Editing a nanobody against a Fusobacterium DUF1018 protein

The target was a DUF1018 domain-containing protein from Fusobacterium.

Target sequence: MEKIKNGQIKYIHILKNKLNLKDEDYRNLLESKFNKKTSKDLSSKQAEILIKILERLIDNYATEKQKNKLNSLYRKVYKEKDKKEFIEEYLGKGKTENNMNIQECSKLIYILEEIVEWQEKKFGGNNE

Starting nanobody sequence: EVQLVESGGGLVQPGRSLTLSCAASGFRVRFYALGWYRQAPGKQRELVAAIGPDRTDYADSVKGRFTISRDNAKNSIYLQMNSLRPEDTALYYCALFQPGRPLFTIENVKYWGQGTQVTVSS

Modelled complex:
């Protein structure tokens, strides 16, 4: 089985940087998919698979517009900036604003929009 | 594993007060909507009070007498019941609502506690 090529190593590095993956997340990906500790231990075929996985992740990451909306809604509901615990509560340990996908961010936005609607409209403040 | 454990029920005289507690585990109460429901014999289960991140709501029959609150450090919610009446006699349930759904319908309760009995009698 042919070992990873230098061109694959360079391209994987570019994709990692675009994704801004934490080292722990990247190591978990390698271990779960390939049972390897470093990409340098991959075969050329495994590296092709890894490249496709990383390219899919780039295409699926939450947009800056979504993240801005998430931040605005979170501050409105919880009156604070730090949403780490909120994200992990709903998406699971290890999920962050920087590694969530479009669908996950849309879920959080929807949850927060429902809370805002409930708290502003249905309770009406004073029950007059 | 999500658990809701109610406590504080009992037999009390009319006009007295009682505090119900609901200890939650498996989730952080600060990020969810929760509520108290009650069910008297022969009646439908009804919402008594609800609490979200920034607001509370009450059934008309208990407004001014009951207060729902949350303690994030103890991961618990409470129902302070003042000026108790015989018609408040019921099995009281803590409820966790389904996130991202219209809140405060019984169909959107994701988890129920086992209930604690409140009996208001002379």
């Amino acid at each position: 089985m042919e070992k990873i090529k230098n061109g694959q190593i360079k391209y994987i590095h570019i994709l990692k940087n675009k994704l801004n993956l934490k080292d722990e997340d990247y190591r978990n990906l390698l271990e779960s998919k390939f049972n390897k500790k470093t990409s340098k231990d991959l075969s050329s075929k495994q590296a092709e698979i890894l490249i496709k996985i990383l390219e899919r992740l780039i295409d699926n990451y939450a947009t800056e517009k979504q993240k801005n909306k998430l931040n605005s809604l979170y501050r409105k509901v919880y009156k604070e900036k730090d949403k780490k615990e909120f994200i992990e509560e709903y998406l699971g340990k290890g999920k962050t604003e920087n590694n969530m996908n479009i669908q996950e961010c849309s879920k959080l936005i929807y949850i927060l929009e429902e809370i805002v609607e409930w708290q502003e409209k249905k309770f009406g403040g004073n029950n007059e | 594993e999500v658990q809701l454990v109610e406590s504080g029920g009992g037999l009390v005289q009319p006009g007295r007060s009682l505090t119900l507690s609901c200890a939650a585990s498996g989730f952080r109460v600060r990020f969810y909507a929760l509520g108290w429901y009650r069910q008297a014999p022969g009646k439908q289960r009804e919402l008594v009070a609800a609490i979200g991140p920034d607001r509370t709501d009450y059934a008309d029959s208990v407004k001014g007498r009951f207060t729902i609150s949350r303690d994030n450090a103890k991961n618990s919610i409470y129902l302070q019941m003042n000026s108790l009446r015989p018609e408040d006699t019921a099995l009281y349930y803590c409820a966790l609502f389904q996130p991202g759904r219209p809140l405060f319908t019984i169909e959107n309760v994701k988890y129920w506690g086992q209930g604690t009995q409140v009996t208001v009698s002379s």

All structures and binding outcomes here were computed, not measured, and only experiments could confirm them.

Candidate 1. The edit F31→K, in the nanobody's CDR1, ranked far lower than the starting design, which served as the first parent sequence. F31 had rested against target Y78, E85, F86 and E89, with its backbone hydrogen-bonded to target Y78 and Y90. With lysine, no reliable binding pose emerged. Despite the nearby glutamates, a flexible, charged side chain was probably a poor substitute for a ring among the target's aromatic residues.

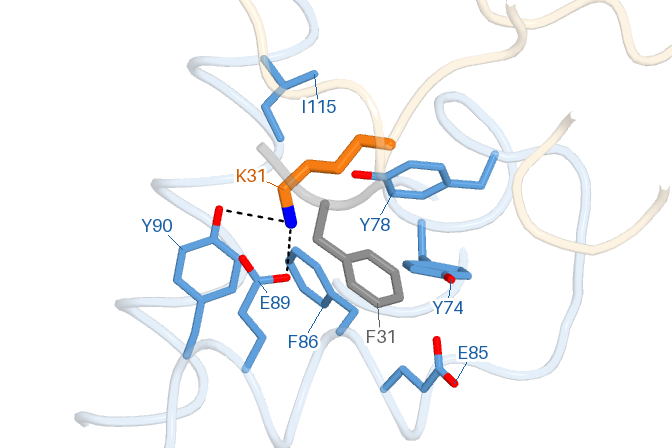
F31→K is shown with the old side chain in gray, the new one in orange and target residues, including Y78, E85, F86 and E89, in blue. Here and below, any dashes link polar atoms that lie close in one sampled model; some don't hold up in repeat predictions, and the text doesn't count them.

Candidate 2. With P53→V in CDR2, the nanobody was a much poorer predicted binder. The proline had fitted against a hydrophobic patch formed by target V77, Y78 and I115, whereas the variant could not be placed with confidence. Valine is also nonpolar, so the difficulty may have been its branched shape.

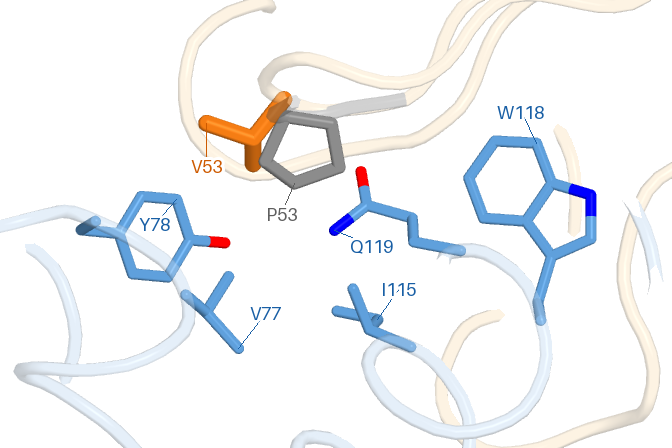
P53→V is overlaid on the parent's pose beside target V77, Y78 and I115.

Candidate 3. Lengthening an acidic CDR2 side chain with D57→E gave a design that ranked worse. The aspartate had touched target F123, but the glutamate found no lasting partner. Binder R30 traded its salt bridge with target E80 for one with D82, which binder F31 also reached, and binder D54 lost its backbone hydrogen bond to target Q119. One extra methylene seemed enough to disturb both loops.

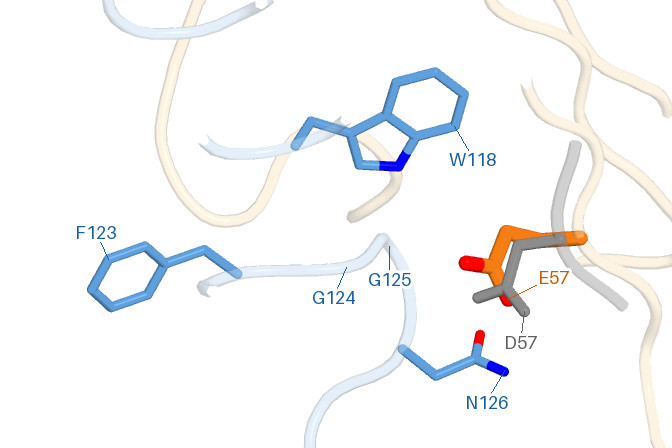
D57→E appears with target W118, F123 and the residues that follow F123.

Candidate 4. F31→V in CDR1, together with G100→M and F104→Y in CDR3, came out far behind in the prediction. In the parent sequence, F31 had occupied its aromatic site, the G100 backbone had hydrogen-bonded to target Y110, and F104 had leaned on target W118 and F123. The variant gave no dependable pose. Losing the ring at position 31 was a plausible cause, but the three effects could not be separated.

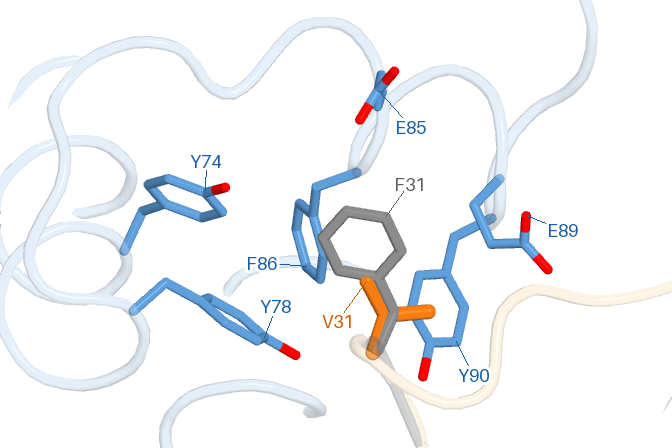
F31→V is superimposed on the parent's pose among target Y78, F86, E89 and Y90.

Candidate 5. The CDR2 edit R55→V ranked about level with the parent sequence and was not kept. Arginine had lain against target Q119 and hydrogen-bonded to its backbone. Valine gave up that bond but touched target W118, Q119 and F123, while binder D57 gained a salt bridge to target K122. The gains and the loss apparently balanced.

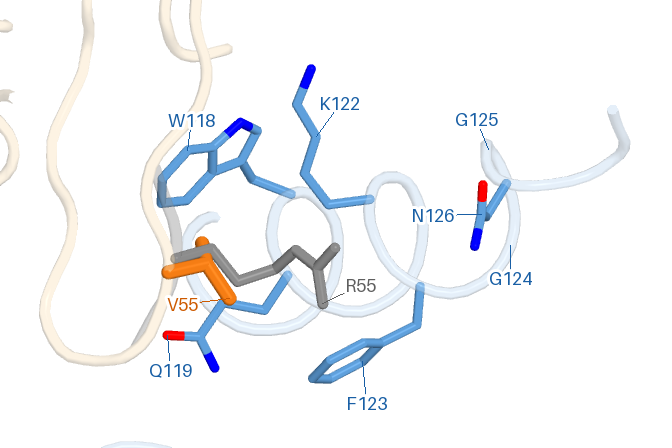
R55→V is drawn near target W118, Q119, K122 and F123.

Candidate 6. F31→L in CDR1 made a poorer predicted binder. Leucine preserved the backbone hydrogen bonds and touched the same target residues as phenylalanine, and binder R55 even gained a hydrogen bond to the backbone of target K121. The contacts therefore did not explain the decline. A flat ring may simply have filled the space beside target Y78 and F86 more closely.

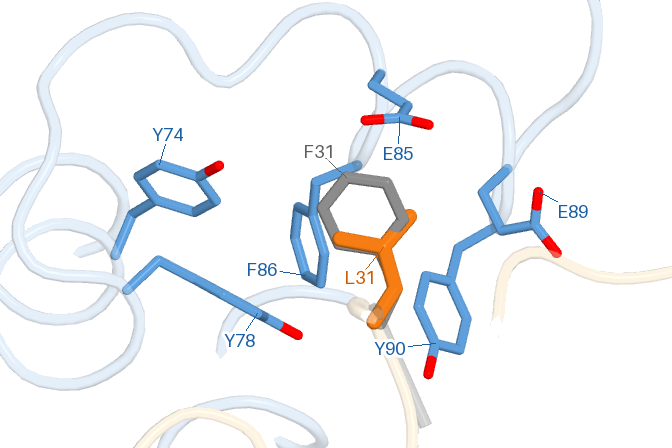
F31→L is seen among target Y78, E85, F86, E89 and Y90.

Candidate 7. A combination of F31→I in CDR1, R55→N in CDR2 and G100→L in CDR3 ranked far worse. Binder I31 no longer nestled against target Y78 or E85 and lost the backbone hydrogen bond to target Y90. Binder N55 touched target Q119 and F123, and binder L100 touched target Y110, but neither kept its predecessor's hydrogen bond. The bond from binder D54 to target Q119 also disappeared. Together these losses presumably outweighed a new salt bridge between binder R101 and target E114.

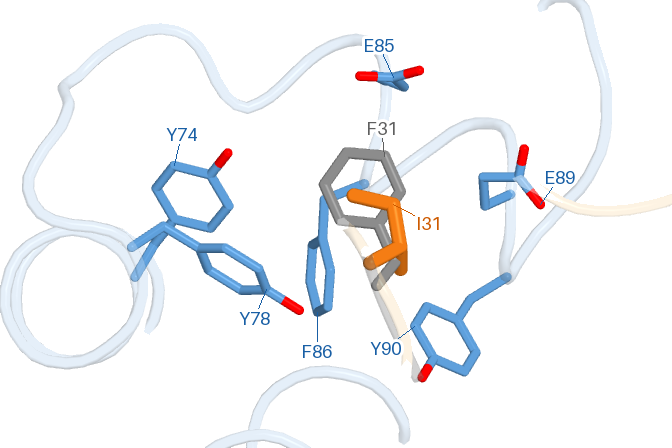
F31→I is shown with target Y78, F86, E89 and Y90.

Candidate 8. The CDR1 edit R28→T ranked higher, and this design became the parent sequence. Arginine had stretched along target E85 and E89, forming a salt bridge with E85. Threonine gave that up, kept the backbone hydrogen bond to E89 and added a side-chain bond to the same residue. Elsewhere, binder L103 reached target I115 and binder R55 bonded to the backbone of target K121, while binder G100 lost its bond to target Y110. A short side chain has less freedom to lose on binding, which may have favored threonine.

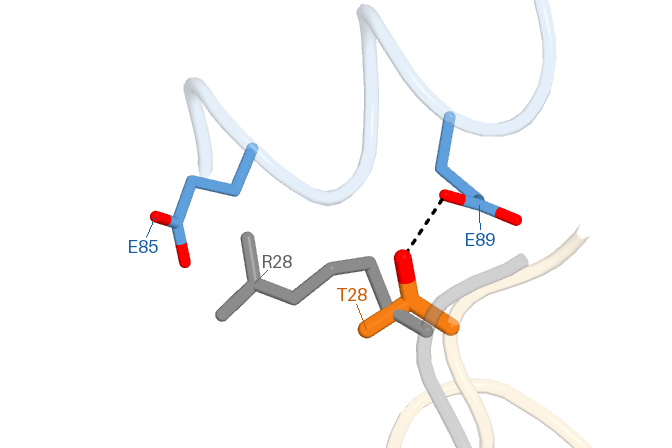
R28→T appears beside target E85 and E89.

Candidate 9. Placing an aromatic ring in CDR3 with R101→Y left the design far behind the new parent sequence in the prediction. Arginine had only grazed target E114, and tyrosine made similarly faint contact with target Y110 and E114. Binder L103 also lost its contact with target I115. These small changes hardly accounted for so large a drop, although a positive charge near E114 may have helped even without a steady salt bridge.

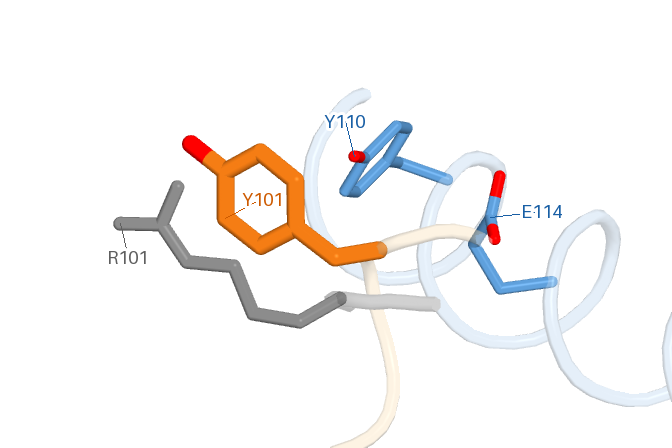
R101→Y is drawn with target Y110 and E114.

Candidate 10. At the next CDR3 position, P102→V ranked far lower. The proline had scarcely met target E114, yet without it the complex could not be modelled reliably. Because proline restricts the backbone, its role may have been to shape the loop that presented binder L103 and F104.

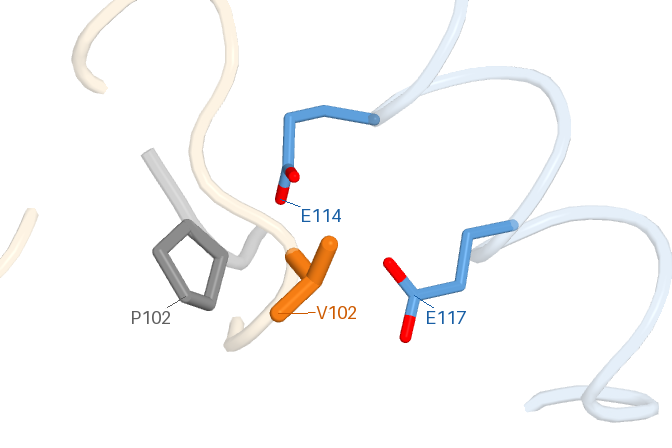
P102→V is shown near target E114 and E117.

Candidate 11. The CDR2 edit D57→E, now made on the parent sequence carrying T28, ranked far worse. Aspartate had only brushed target W118, whereas glutamate hydrogen-bonded to it. However, the nanobody shifted. Binder F31 gained contact with target D82, but binder R30 lost its salt bridge to target E80, and binder D54 and R55 lost hydrogen bonds to target Q119 and K121, respectively. The new bond seemed to come at the expense of the wider fit.

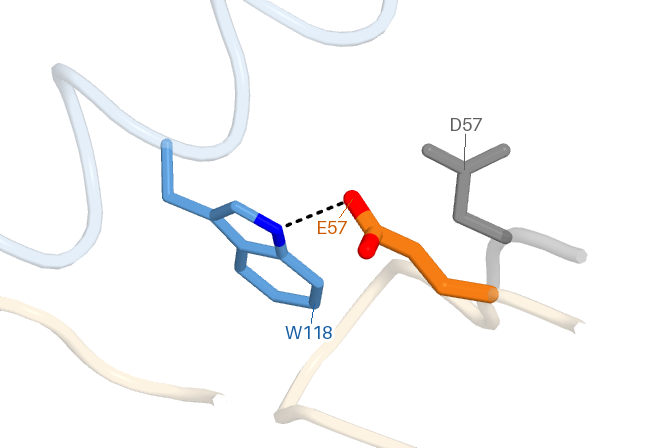
D57→E is seen next to target W118.

Candidate 12. P53→A in CDR2, with R101→K and T105→I in CDR3, came out ahead in the prediction, and all three edits were carried forward. Alanine stayed against target V77 and Y78 but no longer reached I115. Lysine kept a positive charge in faint contact with target E114, and binder position 105 had no lasting partner before or after. Binder D57 gained a salt bridge to target K122, while binder R55 lost its bonds to the target backbone and binder L103 left target W118. The contacts offered no clear explanation, and no single edit could be credited.

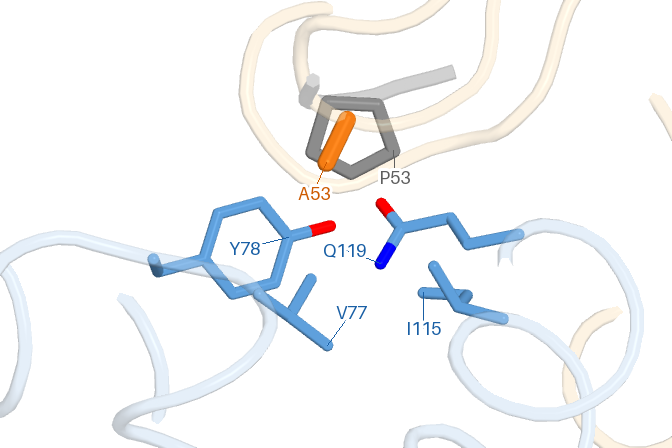
P53→A appears with target V77, Y78, I115 and Q119.

Candidate 13. The design with R55→G in CDR2 plus P102→A and L103→D in CDR3 was a far poorer predicted binder. In the parent sequence, R55 had spanned target W118, Q119 and F123 and formed a salt bridge with target E128, whereas glycine barely reached F123. Binder position 102 moved from target E114 to W118. Binder L103 had lain against target E114 and I115, but aspartate only skimmed W118, and binder A53 lost touch with target V77. Reduced nonpolar contact and an acid placed near E114 could both have contributed.

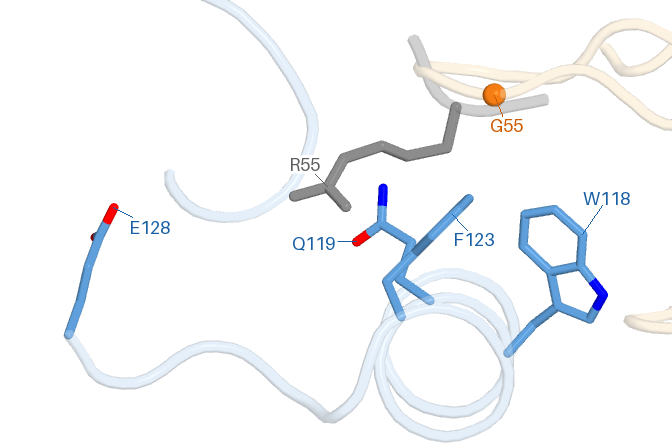
R55→G is drawn with target W118, Q119, F123 and E128.

Candidate 14. Made alone, the CDR1 edit F31→I ranked far lower. Phenylalanine had contacted target Y78, D82, E85, F86 and E89, while the isoleucine variant had no trustworthy pose. Leucine had cost less in an earlier parent sequence, which suggested that branching close to the backbone was especially awkward here.

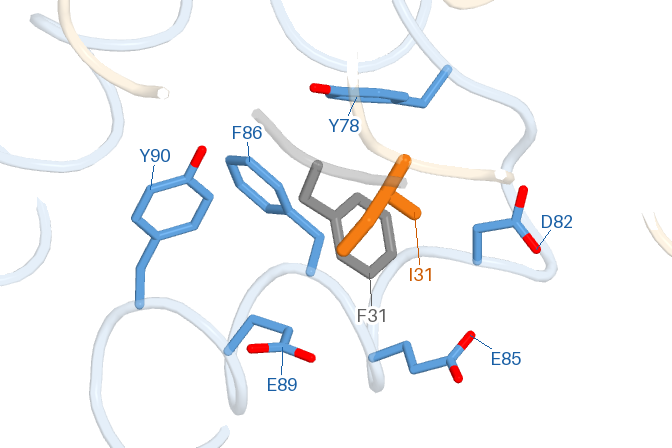
F31→I is shown among target Y78, D82, E85, F86 and E89.

Candidate 15. Reversing a CDR1 charge with R30→E put the design far behind in the prediction. Arginine had formed salt bridges with target D82 and E85, and the variant could not be positioned with any certainty. Glutamate most likely replaced attraction with repulsion at this acidic patch.

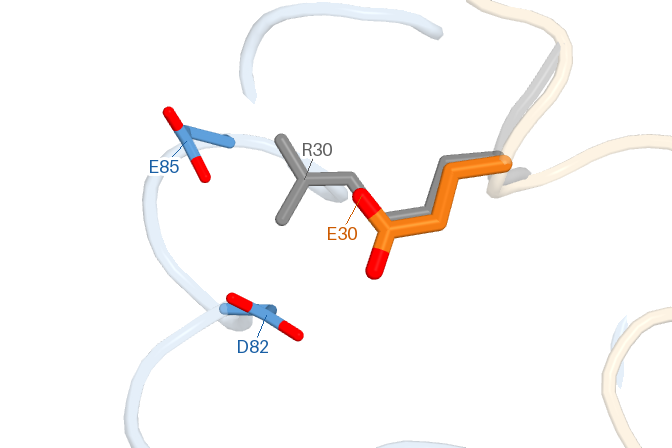
R30→E is laid onto the parent's pose beside target D82 and E85.

Candidate 16. G52→V in CDR2 produced a better predicted binder, which became the parent sequence. Glycine had hardly touched target W118, whereas valine settled against both I115 and W118. Binder D54 also gained a salt bridge to target K79, and binder L103 regained contact with target W118. The added side chain probably filled vacant space over a hydrophobic surface.

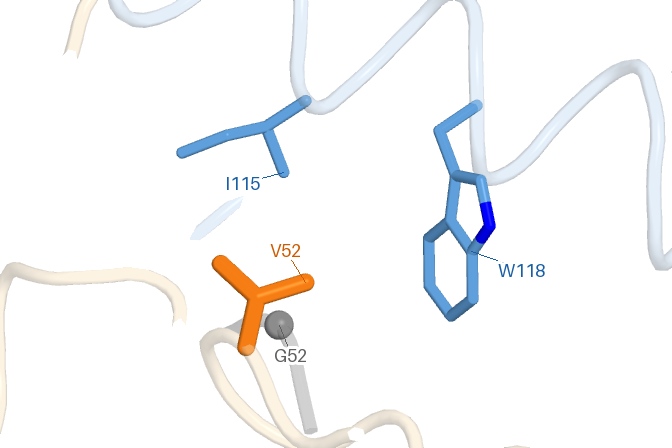
G52→V appears alongside target I115 and W118.

Candidate 17. F31→H and Y32→V in CDR1, combined with T56→I in CDR2, ranked far worse. Histidine added a hydrogen bond to target Y74 and a backbone bond to target Y78, but no longer lay against E89. Binder Y32 had hydrogen-bonded to target E89 and rested on E89 and Y90, while valine only touched E89. Binder position 56, previously in faint contact with target W118 and F123, gained a backbone hydrogen bond to target K122. The new polar bonds apparently could not replace the fit of the two original rings, though no edit was isolated.

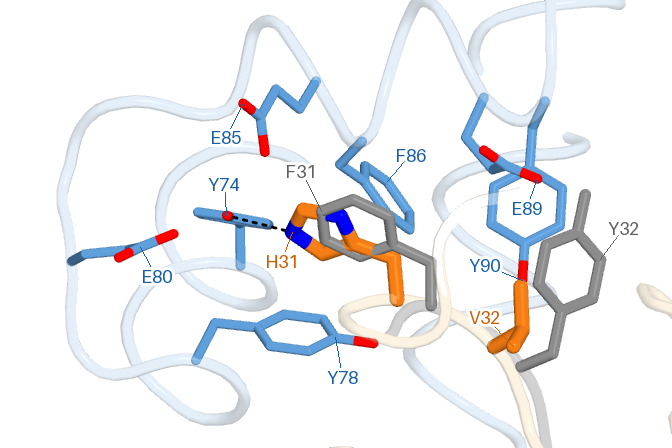
F31→H and Y32→V are shown with target Y74, Y78, F86, E89 and Y90.

The best design overall was candidate 16, which carried R28→T, G52→V, P53→A, R101→K and T105→I. It ranked far higher than the starting nanobody, and its interface was predicted with confidence.

Final nanobody sequence: EVQLVESGGGLVQPGRSLTLSCAASGFTVRFYALGWYRQAPGKQRELVAAIVADRTDYADSVKGRFTISRDNAKNSIYLQMNSLRPEDTALYYCALFQPGKPLFIIENVKYWGQGTQVTVSS

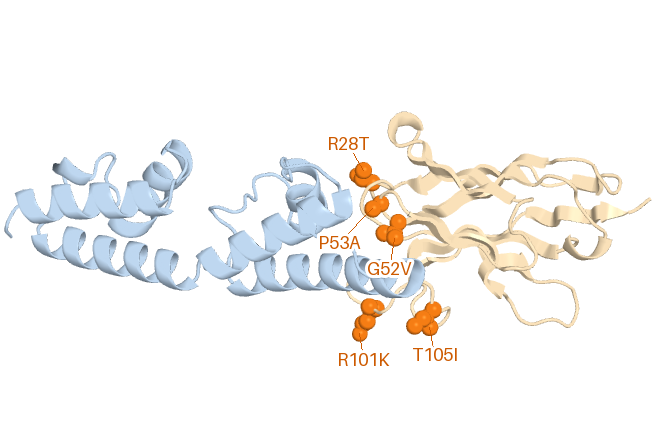
The whole final complex is shown with the target in pale blue, the nanobody in pale orange and the side chains that differ from the start as orange spheres.

Against this target, the predictions favored a CDR1 matched to a surface that was both acidic and aromatic. That meant phenylalanine at binder position 31 against target Y78 and F86, a positive R30 facing target E80 and E85, and hydroxyl-bearing T28 and Y32 bonded to target E89. Every design that replaced F31 ranked lower, even with another hydrophobic residue.

In CDR2 and CDR3, the predictions favored nonpolar side chains sized to their sites: valine at binder position 52 against target I115 and W118, and a compact alanine or proline at 53 against target V77 and Y78. Binder L103 and F104 also covered target W118, and binder P99 met target Y90 and I111. Around these contacts, binder D54 and D57 paired with target K79 and K122, while position 55 accepted either arginine or valine.

The predictions argued against an acid at binder position 30, valine at 53 and the longer glutamate at 57. They also favored keeping a positive residue at 101 and proline at 102, even though both made little direct contact with the target.